The target is a hypervirulence associated protein TUDOR domain-containing protein from Botryosphaeriaceae, or possibly one domain of it: MANPGGDSAARLTRHSNPRLPAQEFAVGDRVQIKSEPQTQTYEITDAYINKGERVWMYSLKGEGEDEARLVEEGELKR

The starting binder is a nanobody, numbered sequentially rather than by an antibody scheme: QVQLVESGGGLVQAGASLRLSCAASGSISGKNSAYMGWYRQAPGKQRELVAAIRVYKGSTNYADSVKGRFTISRDRAKNMVYLQMNSLKPEDTAVYYCNFNYIEGGEVDSSWGQGTQVTVSS

Co-folded model of the target and the binder:
Amino acid sequence: MANPGGDSAARLTRHSNPRLPAQEFAVGDRVQIKSEPQTQTYEITDAYINKGERVWMYSLKGEGEDEARLVEEGELKR
Amino acid sequence: QVQLVESGGGLVQAGASLRLSCAASGSISGKNSAYMGWYRQAPGKQRELVAAIRVYKGSTNYADSVKGRFTISRDRAKNMVYLQMNSLKPEDTAVYYCNFNYIEGGEVDSSWGQGTQVTVSS
């Protein structure tokens, strides 16, 4: 599995802003989506700041899935 | 900035079908990292994702509660995204919002529609 995480982190720091909200979750964390069954978990593969709303959004990948989903921090737990 | 307008909501009986449409305006050509989706929010509940589609790639995701009943699709030439909702249940009653997310430079730029009401009576 290719992991450009270092380059993605560098891009995020290149766009660094003094008052970004703290990230609650990190790349590699396993999380659940609040509106889904607790037995369904996802891995965070990328994090992005939503510039208009100033909230973190995460790309999530379920076990064995090819596709990632983009989900707001407030929709996630654990 | 992309602007979104939803349509197609209404009052229907359980078991019926509805098709929601979302018209996107603005420049979405060449935005390969774009997602469009449908969220819904019932009174007193948090907004939840219903379905999403990668605009360019065409791959889709669904909430478990709608799998097999709802289908998201897009028409890139018309900048339209659709949600076909079959076998509707009272639990599907909510305001449905279209959402557009564009990822560029490690950031997301989001747009939301005004919402369209779907009411499913028993």
């Amino acid at each position: 599995m290719a992991n450009p995480g270092g380059d993605s982190a560098a891009r995020l720091t290149r766009h660094s802003n003094p008052r970004l909200p703290a990230q609650e979750f990190a790349v590699g964390d396993r999380v659940q989506i609040k509106s889904e069954p607790q037995t369904q978990t996802y891995e965070i593969t990328d994090a992005y700041i939503n510039k208009g709303e100033r909230v973190w959004m995460y790309s999530l990948k379920g076990e064995g899935e090819d596709e990632a989903r983009l989900v707001e921090e407030g929709e996630l737990k654990r | 900035q992309v602007q979104l307008v939803e349509s197609g909501g209404g009052l229907v009986q359980a078991g019926a079908s509805l098709r929601l449409s979302c018209a996107a305006s603005g420049s979405i050509s060449g935005k390969n990292s774009a997602y469009m989706g449908w969220y819904r929010q019932a009174p007193g509940k948090q907004r939840e994702l219903v379905a999403a589609i990668r605009v360019y790639k065409g791959s889709t995701n669904y909430a478990d509660s709608v799998k097999g009943r709802f289908t998201i699709s897009r028409d890139r030439a018309k900048n339209m995204v659709y949600l076909q909702m079959n076998s509707l249940k009272p639990e599907d009653t909510a305001v449905y919002y279209c959402n557009f997310n564009y990822i560029e430079g490690g950031e997301v730029d989001s747009s939301w529609g005004q919402g369209t009401q779907v009411t499913v009576s028993s």

The site centers on target strand residues A47 to N50, M57, S59, R69, L70 and E72. Y48, M57 and L70 offer nonpolar surface, and nearby loops supply the charges of K51, E53, D66 and E67. All structures and binding outcomes here are computer predictions, not measurements. Each mutant is built on and compared with the template, the best design so far.

The first mutant combines G30→F and G106→E, and its computed effect on binding is negative. G30 in CDR1 has no steady contact, while G106 in CDR3 grazes target A47, Y48 and I49. The mutant cannot be placed reliably, so the cause stays open.

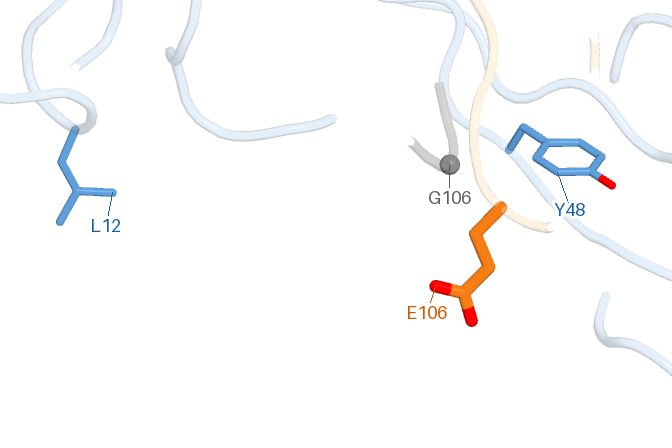
G106→E is shown near target L12 and Y48, with the old side chain gray, the new one orange and target residues blue. In every panel, a dashed line is a polar contact in that particular model; the text follows the consensus of the predictions, so the two can differ.

With N61→D and I103→Y, predicted binding weakens. In the template, N61 of CDR2 lies against target R69, and I103 of CDR3 against target Y48 and L70. An acid could in principle pair with the arginine, and a ring could stack on the tyrosine, but no dependable pose supports either idea.

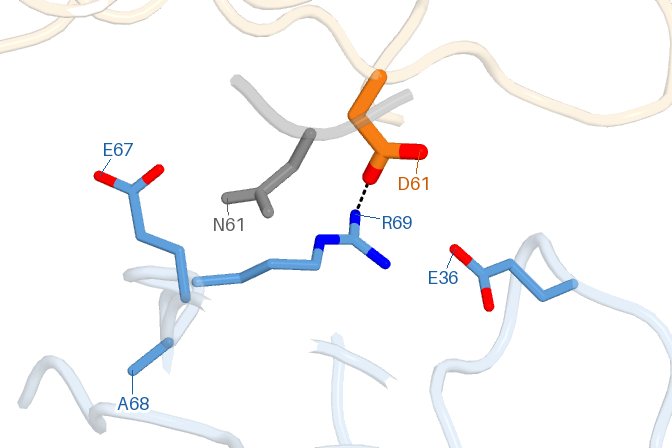
N61→D is shown with target E36, E67, A68 and R69.

For R54→M, T60→I and G106→T, the model reports probably impaired binding. The pose is uncertain, but methionine removes a CDR2 positive charge that rests against target E67, a plausible cost. Binder T60 has no steady contact to lose, and G106 only marginal ones.

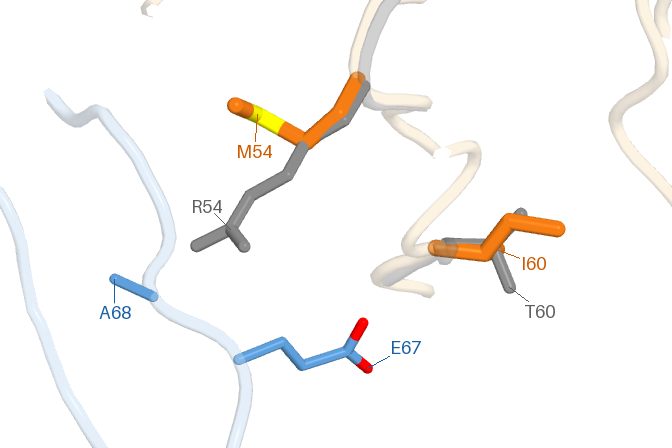
R54→M and T60→I are overlaid on the template pose beside target E67 and A68.

Computed against the template, I103→L with G106→D is unfavorable for binding. Leucine keeps the nonpolar character facing target Y48 and L70 but branches differently, and aspartate restricts a flexible glycine position. Without a trustworthy pose, either could be responsible.

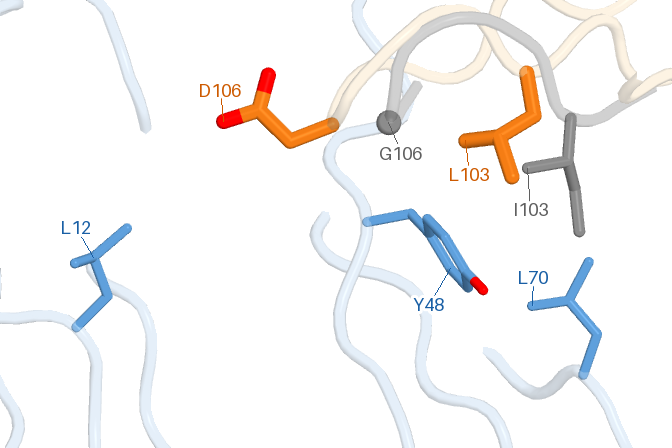
G106→D and I103→L appear with target L12, Y48 and L70.

With G105→R and V108→H, binding is expected to weaken. G105 has no regular partner, but V108 nestles among target Y48, N50, M57 and L70, and its backbone hydrogen bonds to those of I49 and K51. A larger, polar histidine may fit poorly there, although its placement is unresolved.

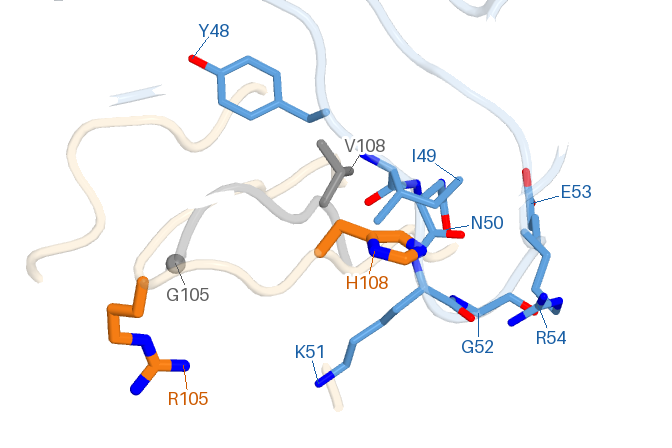
V108→H and G105→R are overlaid on the template pose along target Y48 to R54.

The model gives impaired binding for V108→A with S110→T. Alanine shortens the well-surrounded valine, and threonine adds a methyl group beside the hydroxyl that bonds to target N50. Lost packing and crowding are both possible, but no firm pose emerges to distinguish them.

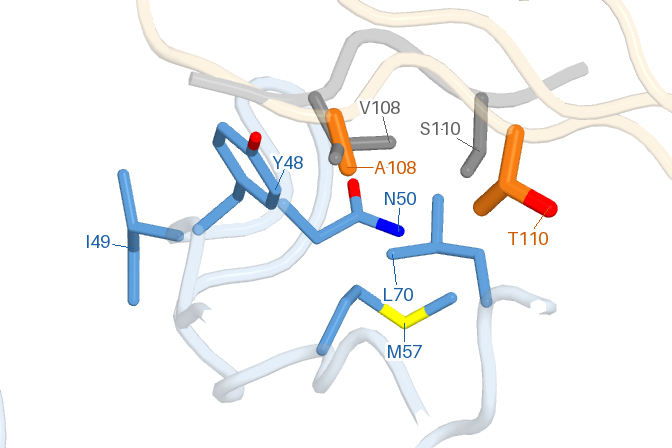
V108→A and S110→T appear with target Y48, I49, N50, M57 and L70.

The pair T60→I and N101→F computes as negative for binding. N101 in CDR3 touches target L70, whereas T60 has no consistent contact. Phenylalanine suits a leucine chemically but may need too much room; the modelled complex is too uncertain to tell.

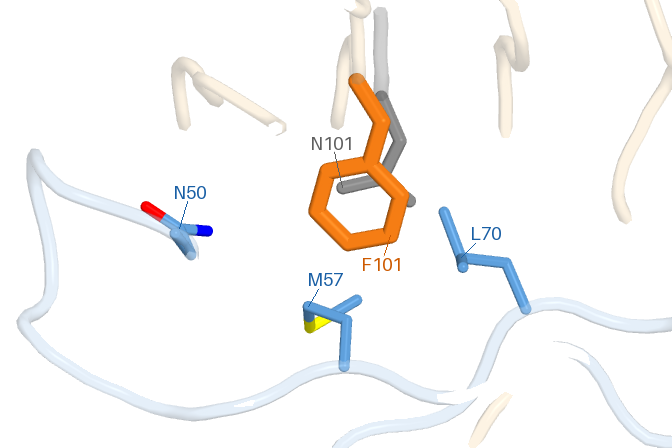
N101→F is shown with target N50, M57 and L70.

With S59→L, E107→W and S110→G, modelled binding declines. Binder S59 only brushes target E67, E107 leans on target I49, and S110 bonds to target N50. No reliable pose results, but glycine necessarily gives up the serine hydroxyl, which may contribute.

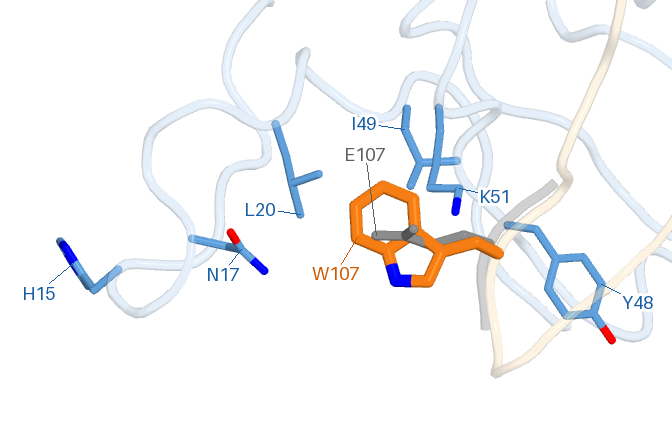
E107→W appears among target residues including Y48, I49 and K51.

For N101→M with I103→Y, the prediction is impaired binding. Both original residues meet target L70, and both replacements are larger. Crowding around that leucine is a reasonable inference, though the new contacts cannot be established.

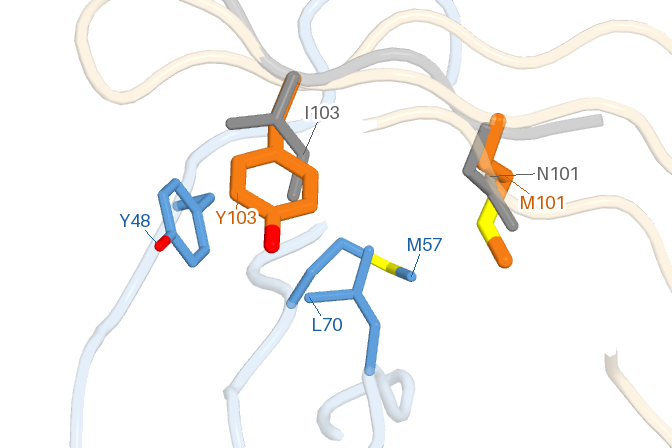
I103→Y and N101→M are shown with target Y48, M57 and L70.

The computed effect of S59→D, E104→D and S110→D on binding is negative. E104 has no steady partner, but the other two replacements add acids facing a site that already carries E53, E67 and E72. Repulsion or a disturbed bond to target N50 could explain the result, though the pose is undetermined.

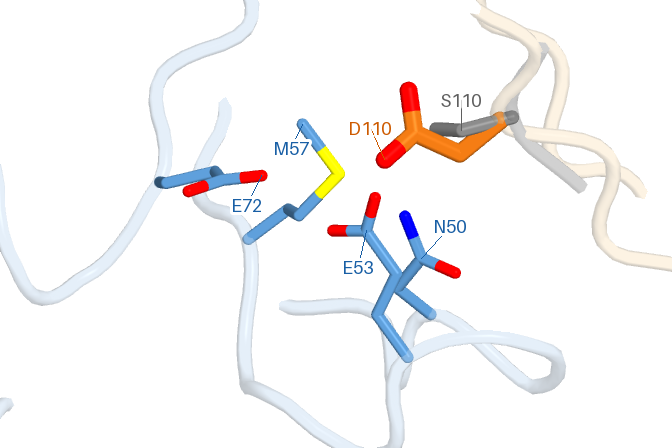
S110→D is overlaid on the template pose near target N50, E53, M57 and E72.

With Y102→V and G106→E, predicted binding improves, and this mutant becomes the template. Position 102 has no steady contact before or after, while E106 gains a backbone-to-backbone hydrogen bond with target I49. Binder Y35 and A52 now reach target R69, and binder D64 escapes the like charge of target E36. In exchange, binder R47 loses its salt bridge to target E72, and I103 leaves target L70. Better backbone pairing may help, but G106→E fares worse alongside G30→F, so it cannot take the credit alone.

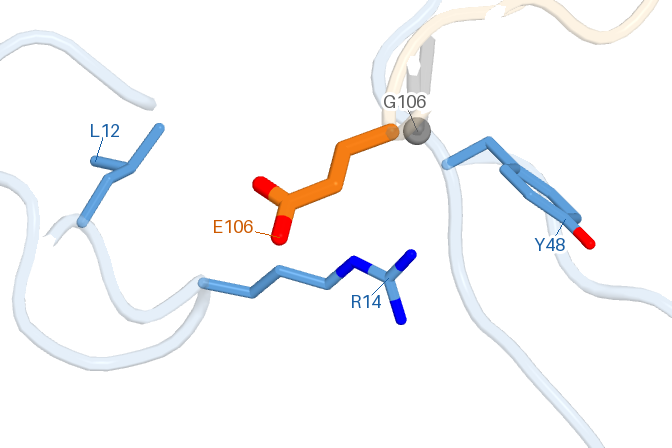
G106→E is shown with target L12, R14 and Y48.

For A34→S, Y56→K and E104→R, the model returns improved binding, and all three enter the template. None of the new residues steadily touches the target, and position 104 gives up a slight contact with target K51. The pose shifts instead: framework Y39 bonds to the target L70 backbone, Q46 meets target G74, and R47 forms a salt bridge with target E53, while Y35 and A52 leave target R69. Added positive charge may suit the acidic site, but direct contacts of the replacements do not explain the gain.

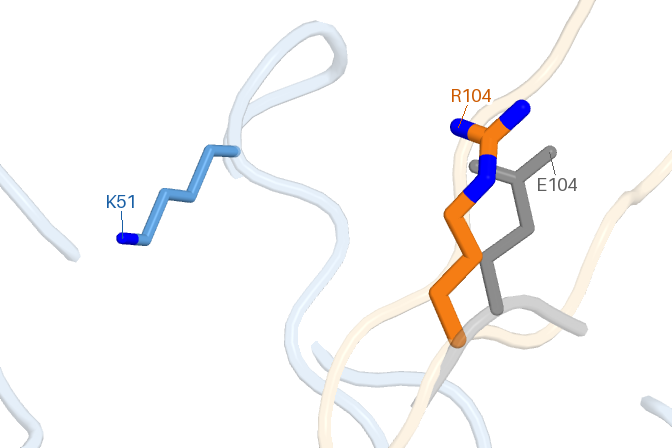
E104→R is shown with target K51.

Against this template, T60→F with N61→E computes as strongly negative for binding. Position 60 grazes target E67 in either form. E61 gains a salt bridge with target R69 but lacks the asparagine's hydrogen bond to the target A68 backbone, and framework contacts with target L70, G74 and S35 disappear. One new charge pair apparently cannot repay these losses.

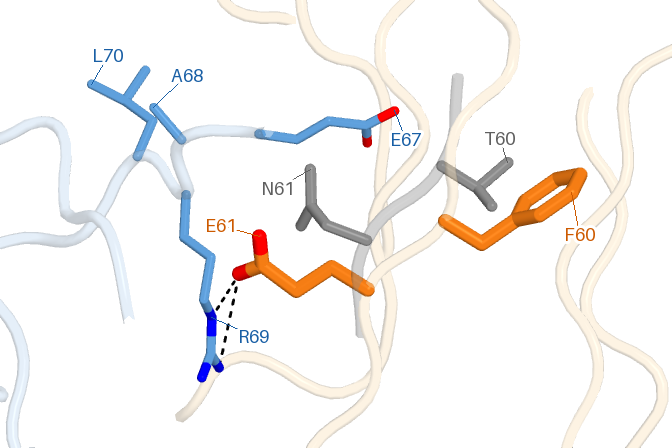
N61→E and T60→F appear beside target E67 to L70.

With N61→W and G105→V, predicted binding weakens. The nanobody adopts a different pose, in which position 61 trades target A68 and R69 for Y48 and M57, and position 105 brushes target S35 instead of Y48. The large ring may favor the nonpolar patch that CDR3 otherwise covers.

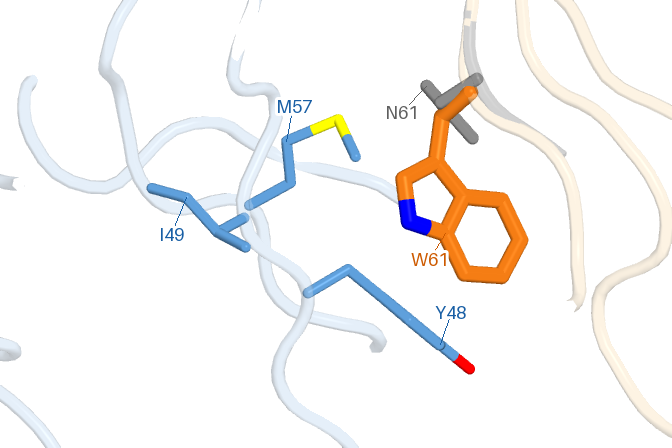
N61→W is shown near target Y48, I49 and M57, with the template overlaid on the new pose.

For N61→Y with E107→K, the model indicates greatly impaired binding. The pose again differs, with Y61 lying on target Y48, I49, N50 and M57. The template's E107 forms a salt bridge with target K51, whereas K107 merely skims target G64. Charge reversal and loss of the asparagine's hydrogen bond may both contribute.

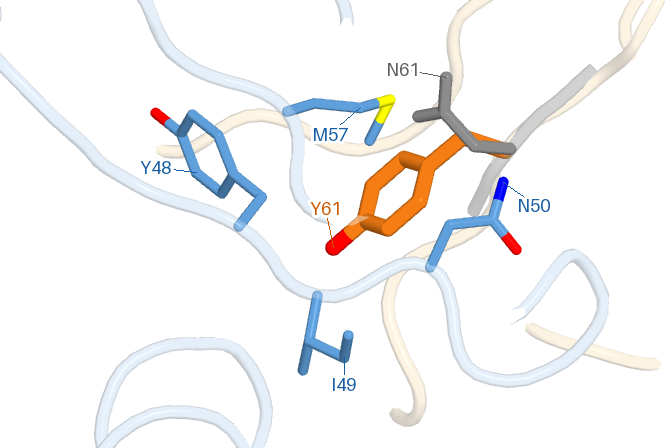
N61→Y is shown near target Y48, I49, N50 and M57, with the template overlaid on the new pose.

The computed effect of Y35→R with I103→V is positive for binding, and both are kept. R35 in CDR1 preserves the tyrosine's contact with target L70 and adds a hydrogen bond to its backbone, as suits a long side chain with a polar tip. The smaller V103 retains target Y48 but releases L70. As the pose shifts, binder S33 engages target S59 and A68, and R54 meets target R69, while framework contacts with target L70, G74 and S35 lapse. The two contributions cannot be separated.

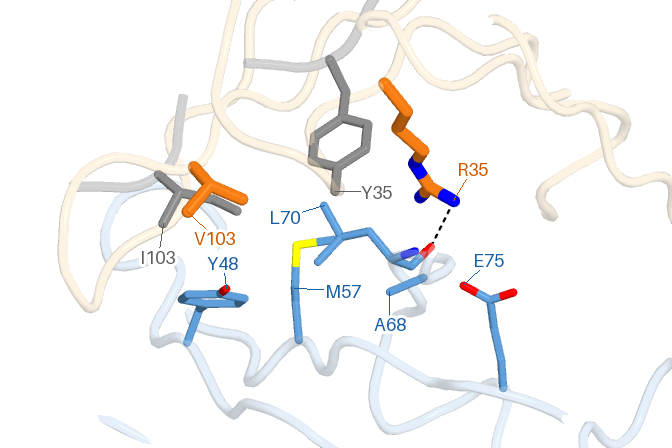
Y35→R and I103→V appear with target Y48, M57, A68, L70 and E75.

This last mutant is the best overall, with far better predicted binding than the start and a moderately confident interface: QVQLVESGGGLVQAGASLRLSCAASGSISGKNSSRMGWYRQAPGKQRELVAAIRVKKGSTNYADSVKGRFTISRDRAKNMVYLQMNSLKPEDTAVYYCNFNVVRGEEVDSSWGQGTQVTVSS

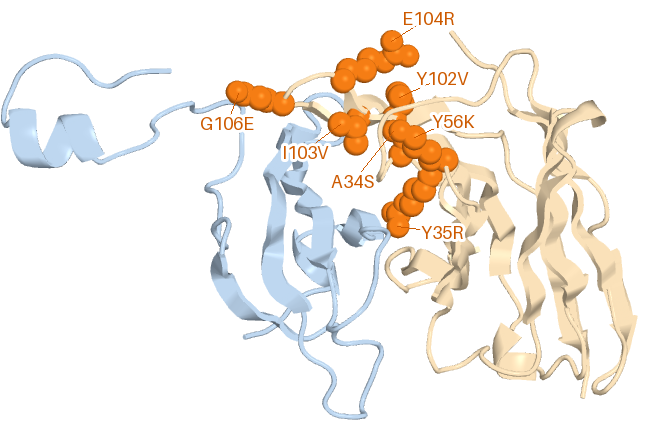
The final complex shows the target in pale blue, the binder in pale orange and side chains that differ from the start as orange spheres.

For this target, the predictions favor a CDR3 whose backbone pairs with target I49 at positions 106 and 108. Compact side chains cover the nonpolar patch: V108 at its center, V103 on target Y48 and N101 on target L70. Around them, the favored binder offers an acid at 107 for target K51, a small hydroxyl at 110 for target N50, and an arginine at 35 for the target L70 backbone. It keeps a neutral asparagine at 61 beside target R69, and basic R47, R54 and K57 facing the target's acidic residues.

The predictions disfavor mutants with acidic or aromatic residues at 61, greater bulk at 101, tyrosine or leucine at 103, or any of the tested replacements at 107, 108 and 110. Because every mutant carries several replacements, these preferences are inferred from combinations.